# A Helical Minibinder against a Bacterial Aldehyde-Activating Protein

The binder covered a patch of strands and adjoining loops on a bacterial aldehyde-activating protein. This surface offered leucine side chains to pack against, exposed backbone for hydrogen bonding, and a mixture of acidic and basic groups.

Target sequence: MKVQGGCHCGLVRFEAEVGDEPVQILDCNCLICAMTGYLHLIIPDTRFRLLEGQKDTTTYRFGSGKARHIFCSQCGIKSFYRPRSHPDGISISLRCVDDWQDLKINITSFEGRDWGKGENVPGV

Starting binder, 91 residues: VSERERIRREYYALYMGLYNEMKRRVKNPKSIKEMEEFKRLIYEVVEKGLSQYELVKLFYKIAKRNGLEDLREKRSEAMRRIAKLQQLLNR

Backbone model:
Amino acid sequence: MKVQGGCHCGLVRFEAEVGDEPVQILDCNCLICAMTGYLHLIIPDTRFRLLEGQKDTTTYRFGSGKARHIFCSQCGIKSFYRPRSHPDGISISLRCVDDWQDLKINITSFEGRDWGKGENVPGV
Amino acid sequence: VSERERIRREYYALYMGLYNEMKRRVKNPKSIKEMEEFKRLIYEVVEKGLSQYELVKLFYKIAKRNGLEDLREKRSEAMRRIAKLQQLLNR
């Protein structure tokens, strides 16, 4: 099914083809995910289309630099980003999907603090 | 004219401009109530200082349903101007 979403101020907008309901959501407890209150909807990047905001984002990297945390430059919302766990994927913030409360979802907890070599992340 | 009044006027000009463009071009009867709600929400955002998120959501929904995606760029350009004005006024 197809969804739209974006940041709070509307400078960043996207469209995505998500899987069948229930939509699989990852609740990661790593520090940056916890600090941002982020619930992951992960899709292949081929199913994601940025409608607006390509030039209206700030990218943050840390550690290995493999993850690209992408925030709206105006309102600071991370409505999507490129996670380290899925190099060919996009993580969408569930709560930034339009009408996300109408979605049938399944939330799986993930111990992201321990994620390292050899562990698989659900989704994609 | 106060700084906040300047920002308020920019938001009004943006969303009323989009409303007038859409009003001329919307054909799908499913969008009639959405257009009425869009106009109502302009008042809430501009006069009551409420979040513009519902306006943005309705704009993209109406634009997609009616083949008005050309208006996305117009909205984004105006929002960049408003964002720059807000940054200047915060200093």

Two binder helices did most of the work. Helix 3 lay against the target loop around C9 and G10, reaching target D98 and D99 as well as strand residues including R13 and L51. Helix 4 met target G10, L11, L51, E52, D56 and Q74.

All structures and outcomes described here were computed, and none has been tested by experiment. Each step made one or more substitutions in the incumbent, the best binder up to that point.

## Step 1: Q52N/A83V

Given Q52N/A83V, the binder was predicted to bind the target better, and it became the incumbent. The shorter amide of binder N52 only grazed target C9, where glutamine had packed, while binder V83 kept alanine's contact with target Q74. Two contacts with target E52, including a salt bridge from binder R72, disappeared. Valine's extra nonpolar surface may have helped, but the contacts did not clearly explain the gain, and neither substitution was tested alone.

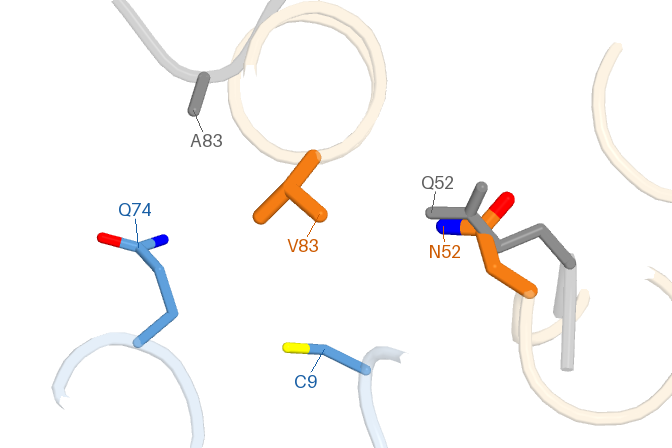
Q52N and A83V near target C9 and Q74, with the old binder laid onto the new pose, old side chains in gray, new ones in orange and target residues in blue. Dashes in these pictures mark polar contacts in a single prediction; the text counts only contacts that most of the models share.

## Step 2: K64E/R72Y

Under K64E/R72Y, the modelled interface became stronger, and both substitutions were kept. Binder K64 had only brushed target K2 and Q4; glutamate made a salt bridge with the first and a hydrogen bond to the second, despite lying near target E15. On helix 4, tyrosine removed a positive charge from beside target R49 and packed against target L51 as well as E52. Each substitution plausibly suited its basic neighbor better, though their shares could not be separated.

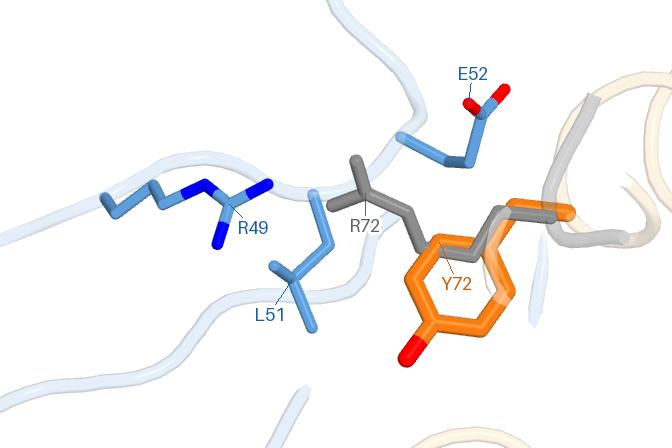
R72Y beside target R49, L51 and E52.

## Step 3: A63V

Here A63V was examined. Predicted binding was diminished, and the incumbent stood. Neither alanine nor valine at this helix 3 position made lasting contact with the target, so the interface offered no explanation.

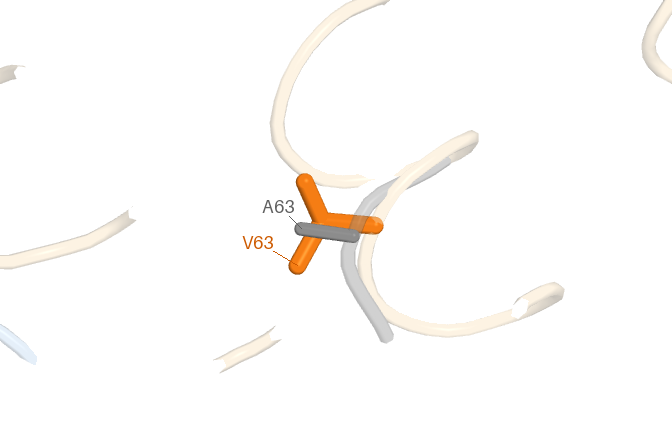
A63V, with no target residue near enough to be drawn.

## Step 4: Y60W

Carrying Y60W, the design was expected to be a weaker binder than the incumbent and was dropped. Tryptophan retained tyrosine's packing against target R13 and L51 and also reached E52, while binder S51 gained a hydrogen bond to the backbone of target H8. However, binder Y72 left target L51, and binder R75 lost its bond to the backbone of target G10. The larger ring may have gained its contact at its neighbors' expense.

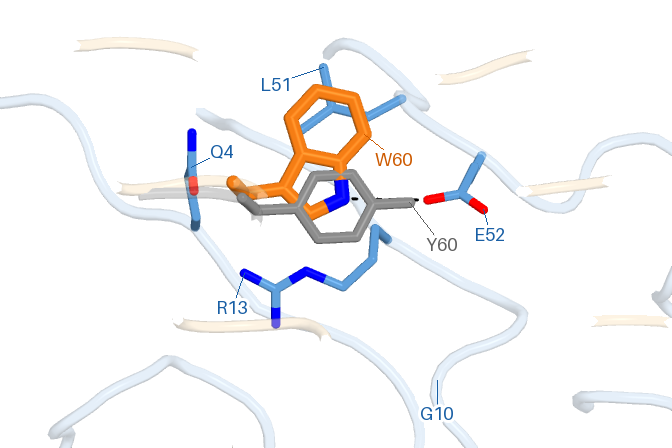
Y60W among target Q4, G10, R13, L51 and E52.

## Step 5: V56T

With V56T, the binder gripped the target better in the prediction and became the incumbent. Threonine, nearly the same shape as valine, lay against the same target residues, G10 and R13, and binder V83 gained contact with target L11. A hydroxyl may have suited this partly polar site better than a methyl, although no new hydrogen bond appeared.

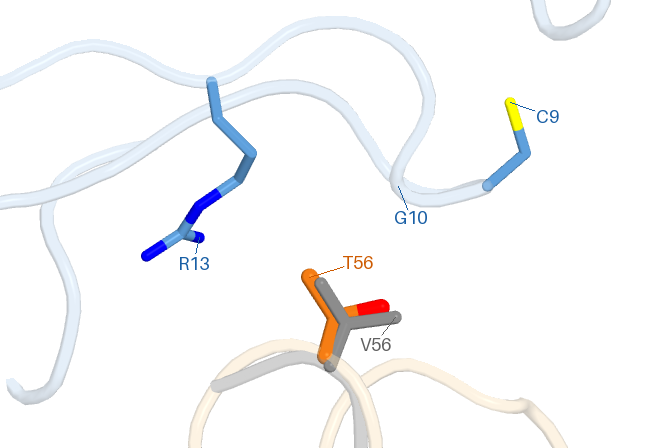
V56T next to target C9, G10 and R13.

## Step 6: S51H/Y53H

When given S51H/Y53H, the binder was predicted to bind worse, and the pair was discarded. In a binder loop, H51 packed against and hydrogen-bonded to target H8, which serine had scarcely reached. But binder H53 lost tyrosine's hydrogen bond to target D98, and binder T56 slipped off target G10. These losses apparently outweighed the new loop contacts.

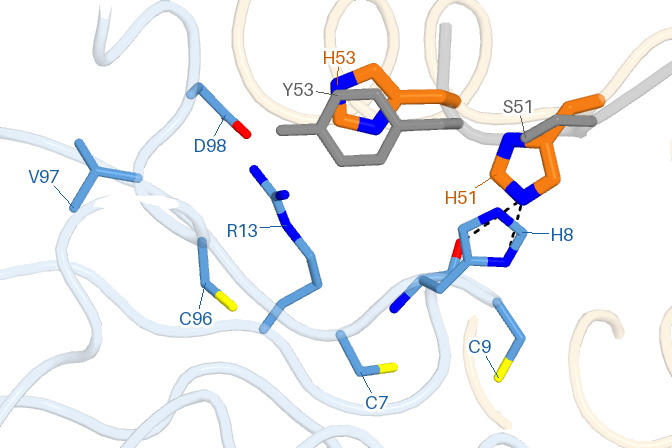
S51H and Y53H with nearby target residues, including H8 and D98.

## Step 7: Y53A

Under Y53A, the computed interface became far weaker, so tyrosine stayed. Alanine gave up the hydrogen bond to target D98 and made no stable contact in its place. Since the shorter histidine had also missed that bond, helix 3 seemed to need tyrosine's reach to deliver a donor to the carboxylate.

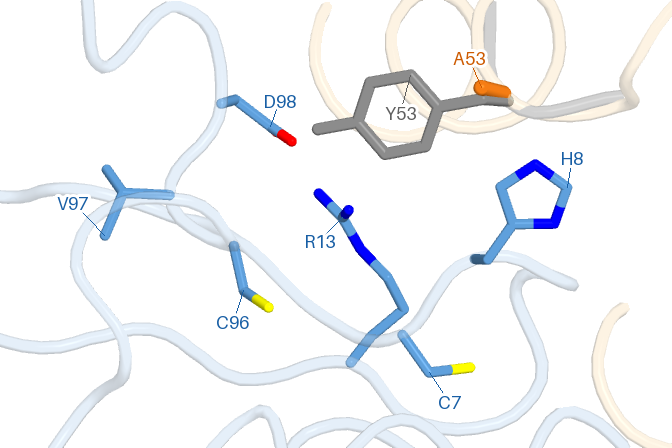
Y53A facing target C7, H8, R13, C96, V97 and D98.

## Step 8: Y72F/V83P

This step examined Y72F/V83P. Modelled binding was diminished, and neither substitution was kept. Binder F72 packed against target L51 and E52 just as tyrosine had. Binder V83 had by now rested on target C9, L11 and Q74, whereas proline retained only Q74. Binder M79 gained contacts with target L11 and Q74, and binder R80 moved its packing from target D56 to L11. Proline may have distorted helix 4, though a cost from the missing tyrosine hydroxyl could not be excluded.

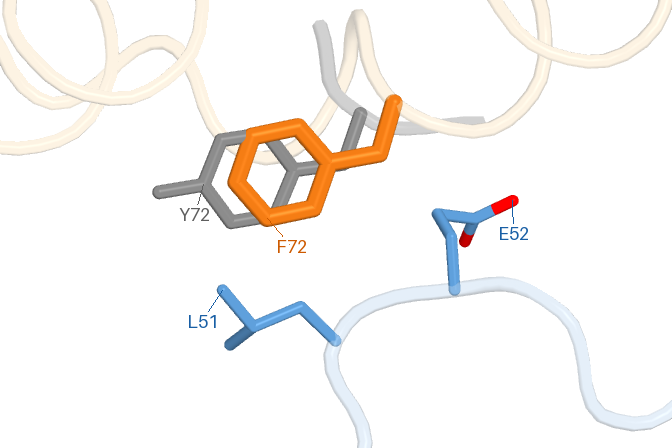
Y72F against target L51 and E52.

## Step 9: K61T/R75T

Carrying K61T/R75T, the design was predicted to be a far weaker binder than the incumbent, which remained. Binder position 61 only skimmed target Q4 with either residue. Binder T75, however, lost arginine's hydrogen bond to the backbone of target G10; the pose shifted, and binder Y72 came away from target E52. This suggested that the long arginine anchored helix 4, although its substitution was not isolated.

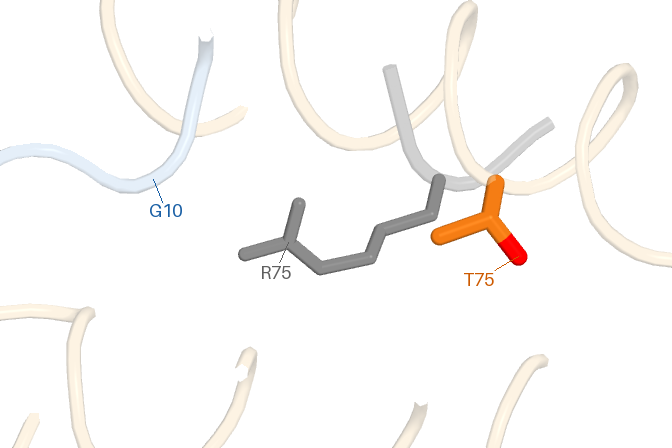
R75T near target G10.

## Step 10: A63V

With A63V, now tried on the incumbent containing T56, the predicted grip was about the same, and alanine was retained. The position again stayed clear of the target. Elsewhere, binder Y60 and R75 gained contacts with target E52, and Y60 with target Q4, while binder T56 lost target G10. The penalty in step 3 thus appeared not to be a fixed property of valine here.

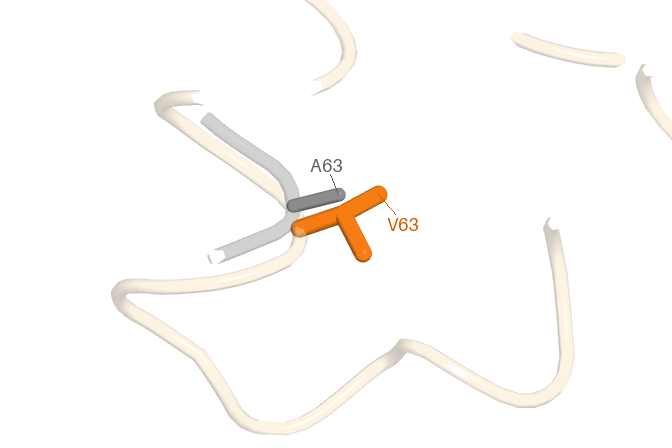
A63V, with no target residue within drawing distance.

## Step 11: T56Q/S76V

Given T56Q/S76V, the binder was expected to bind far worse, and the pair was rejected. Binder Q56 gained a hydrogen bond to the backbone of target G10 but stopped packing against target R13. Binder V76 exchanged serine's hydrogen bond to target E52 for packing against target L11 and E52. Binder K57 also gained packing with target D99, while binder R80 lost its packing with target D56. Either crowding by glutamine or placing a nonpolar group against a carboxylate could have been responsible.

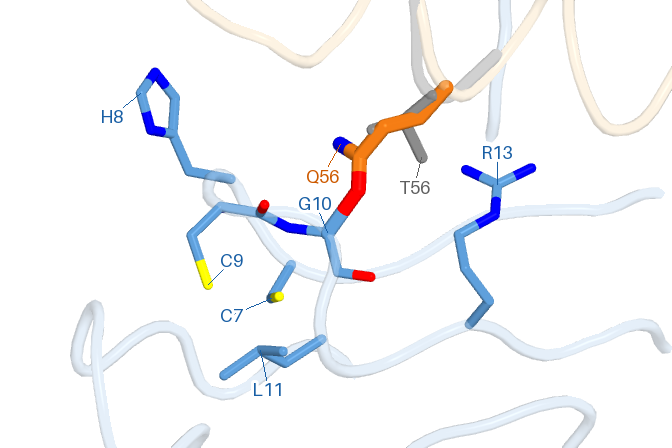
T56Q beside target C7, H8, C9, G10, L11 and R13.

## Step 12: K57R

Under K57R, the predicted interface became weaker, and lysine was kept. Both side chains packed against target D98 and formed a salt bridge with target D99, so the contacts left the loss unexplained. Conserving the positive charge was evidently not sufficient.

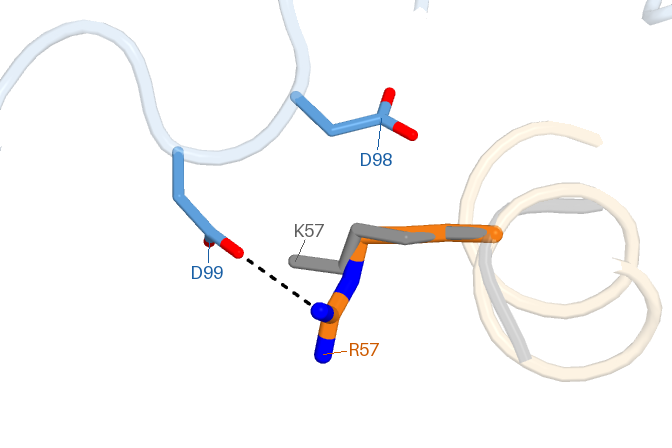
K57R with target D98 and D99.

## Step 13: R80L/V83S

Here R80L/V83S was examined. Computed binding was greatly diminished, leaving the incumbent in place. Binder L80 settled against target L11, abandoning arginine's packing and salt bridge with target D56. Binder S83 hydrogen-bonded to target Q74 but lost valine's packing against target C9, L11 and Q74. Together they probably mismatched this end of helix 4, removing both a charge partner and a nonpolar cover.

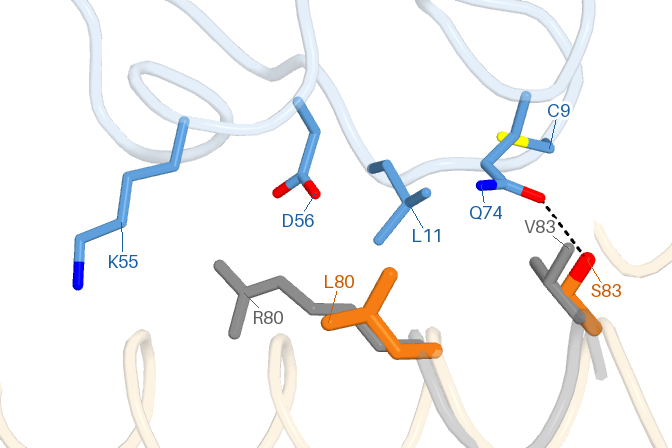
R80L and V83S among target C9, L11, K55, D56 and Q74.

## Step 14: Y53A/E64P

Carrying Y53A/E64P, the design was modelled as a far weaker binder than the incumbent and was set aside. The hydrogen bond to target D98 and the salt bridge with target K2 both vanished, as did the packing of binder T56 against target G10. Y53A alone had already been very costly, so any added harm from proline in helix 3 could not be judged.

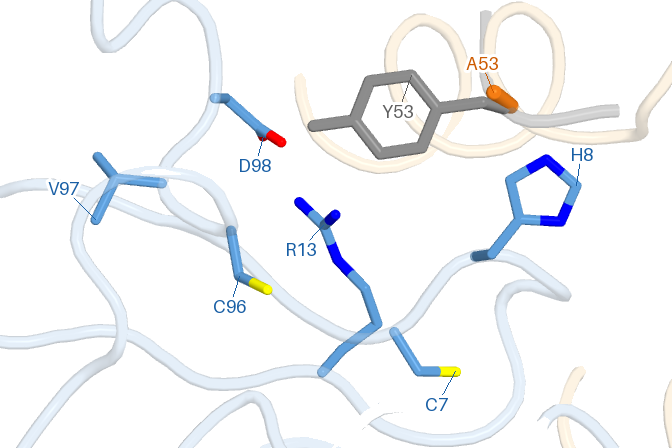
Y53A and surrounding target residues, including H8, R13 and D98.

## Step 15: K57Y/E73Q

With K57Y/E73Q, the binder had a poorer predicted grip, and the incumbent held. Binder Y57 lay against target D98 and D99 but replaced the salt bridge to D99 with a hydrogen bond. Binder position 73 lost only a glancing contact with target E52. New bonds to that glutamate from binder Y60 and R75 did not compensate. Losing the charge opposite two aspartates was the likelier cause, though unproven.

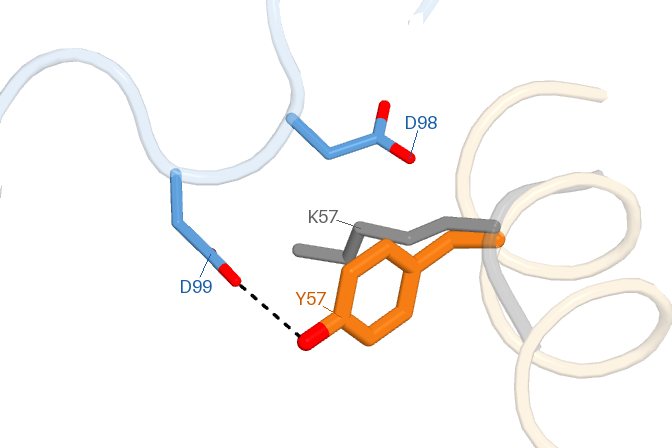
K57Y opposite target D98 and D99.

## Step 16: N52F/Y72M

Once given N52F/Y72M, the binder was predicted to bind far worse, and both substitutions were dropped. In the incumbent, binder N52 had lightly touched target C9, and binder Y72 had rested on target L51 and E52. The variant could not be placed reliably on the target, so neither its contacts nor the cause of the loss could be read.

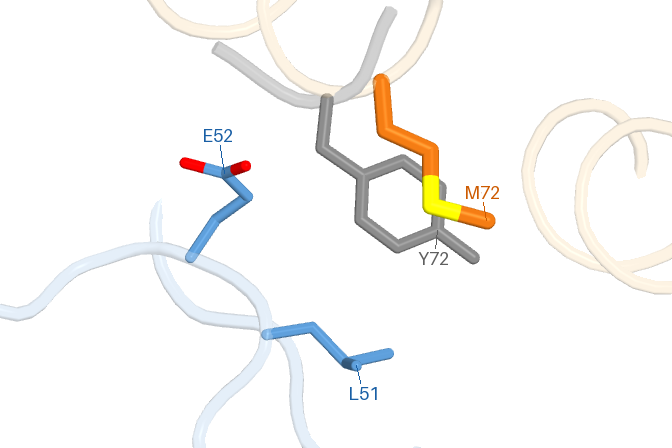
Y72M shown with target L51 and E52.

## Step 17: Y11M/D70S

Under Y11M/D70S, the modelled interface became stronger, and this design became the incumbent. Neither binder position 11, in helix 1, nor position 70, in helix 4, made persistent contact with the target before or after. An effect through the binder's own fold was possible, but the contacts did not account for the gain.

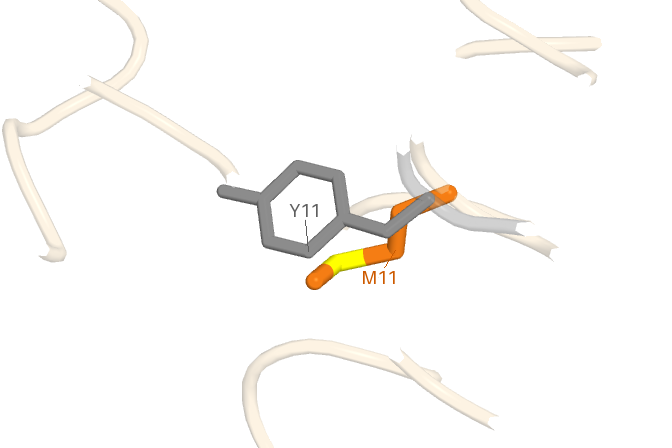
Y11M, with no target residue close enough to show.

## Step 18: N52D/Y72F

Next N52D/Y72F was examined. Predicted binding was greatly diminished, and the pair was not kept. In this incumbent, binder N52 hydrogen-bonded to the backbone of target C9; aspartate, which lacks the amide donor, hardly touched it. Binder T56 also lost target G10, while binder F72 preserved the packing against target L51 and E52. The contacts pointed toward N52D, but Y72F had now appeared in two losing pairs and could not be cleared.

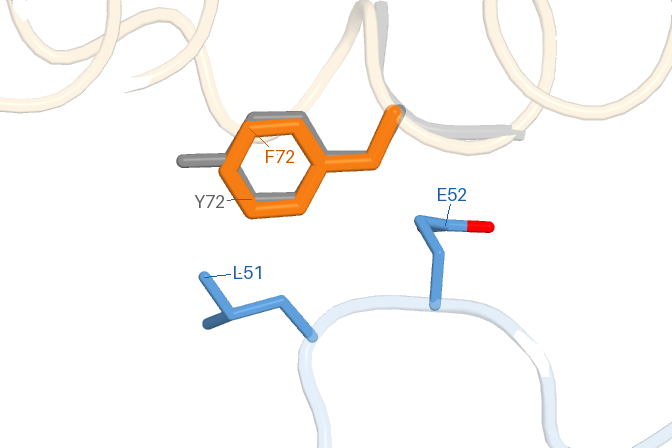
Y72F alongside target L51 and E52.

## Step 19: R6E

With R6E, the binder was computed to grip the target about as well as before, and the incumbent was retained. This helix 1 position had no sustained contact with the target in either form, which probably explained why reversing its charge mattered so little.

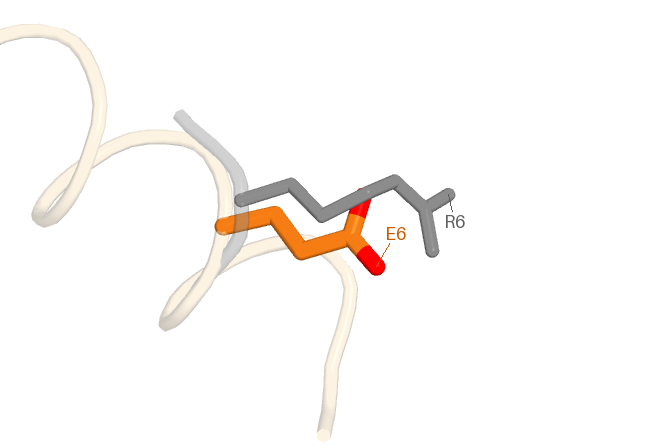
R6E, with no target residue in range to be drawn.

## The final design and what the predictions favored

The best design was that of step 17. It carried Y11M/Q52N/V56T/K64E/D70S/R72Y/A83V and was predicted to bind far better than the starting binder, through a confidently modelled interface.

Final binder: VSERERIRREMYALYMGLYNEMKRRVKNPKSIKEMEEFKRLIYEVVEKGLSNYELTKLFYKIAERNGLESLYEKRSEAMRRIVKLQQLLNR

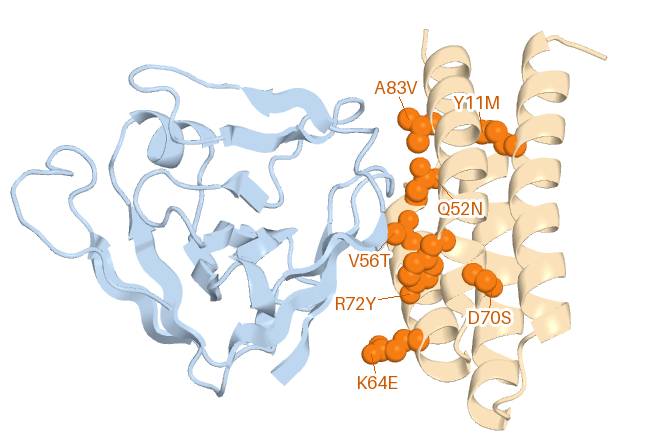
The whole final complex, with the target in pale blue, the binder in pale orange and side chains that differ from the start as orange spheres.

On binder helix 3, the predictions favored a tyrosine at 53 to reach target D98, a compact threonine at 56 against target G10 and R13, a lysine at 57 paired with target D99, and a tyrosine at 60 over target R13 and L51. Single substitutions supported each of these choices. Paired substitutions also suggested a short amide at 52 for the backbone of target C9 and a carboxylate at 64 for target K2.

On binder helix 4, where all the evidence came from pairs, they favored a tyrosine at 72 over target L51 and E52, an arginine at 75 reaching the backbone of target G10, a small hydroxyl at 76 for target E52, an arginine at 80 for target D56, and a valine at 83 against target C9, L11 and Q74.

The predictions argued against shortening binder Y53, enlarging Y60 or exchanging K57 even for arginine. Less directly, they disfavored proline in the contacting helices and the replacement of salt bridges with uncharged contacts. Added contacts repeatedly failed to compensate when an established bond to the target's aspartates or loop backbone was lost.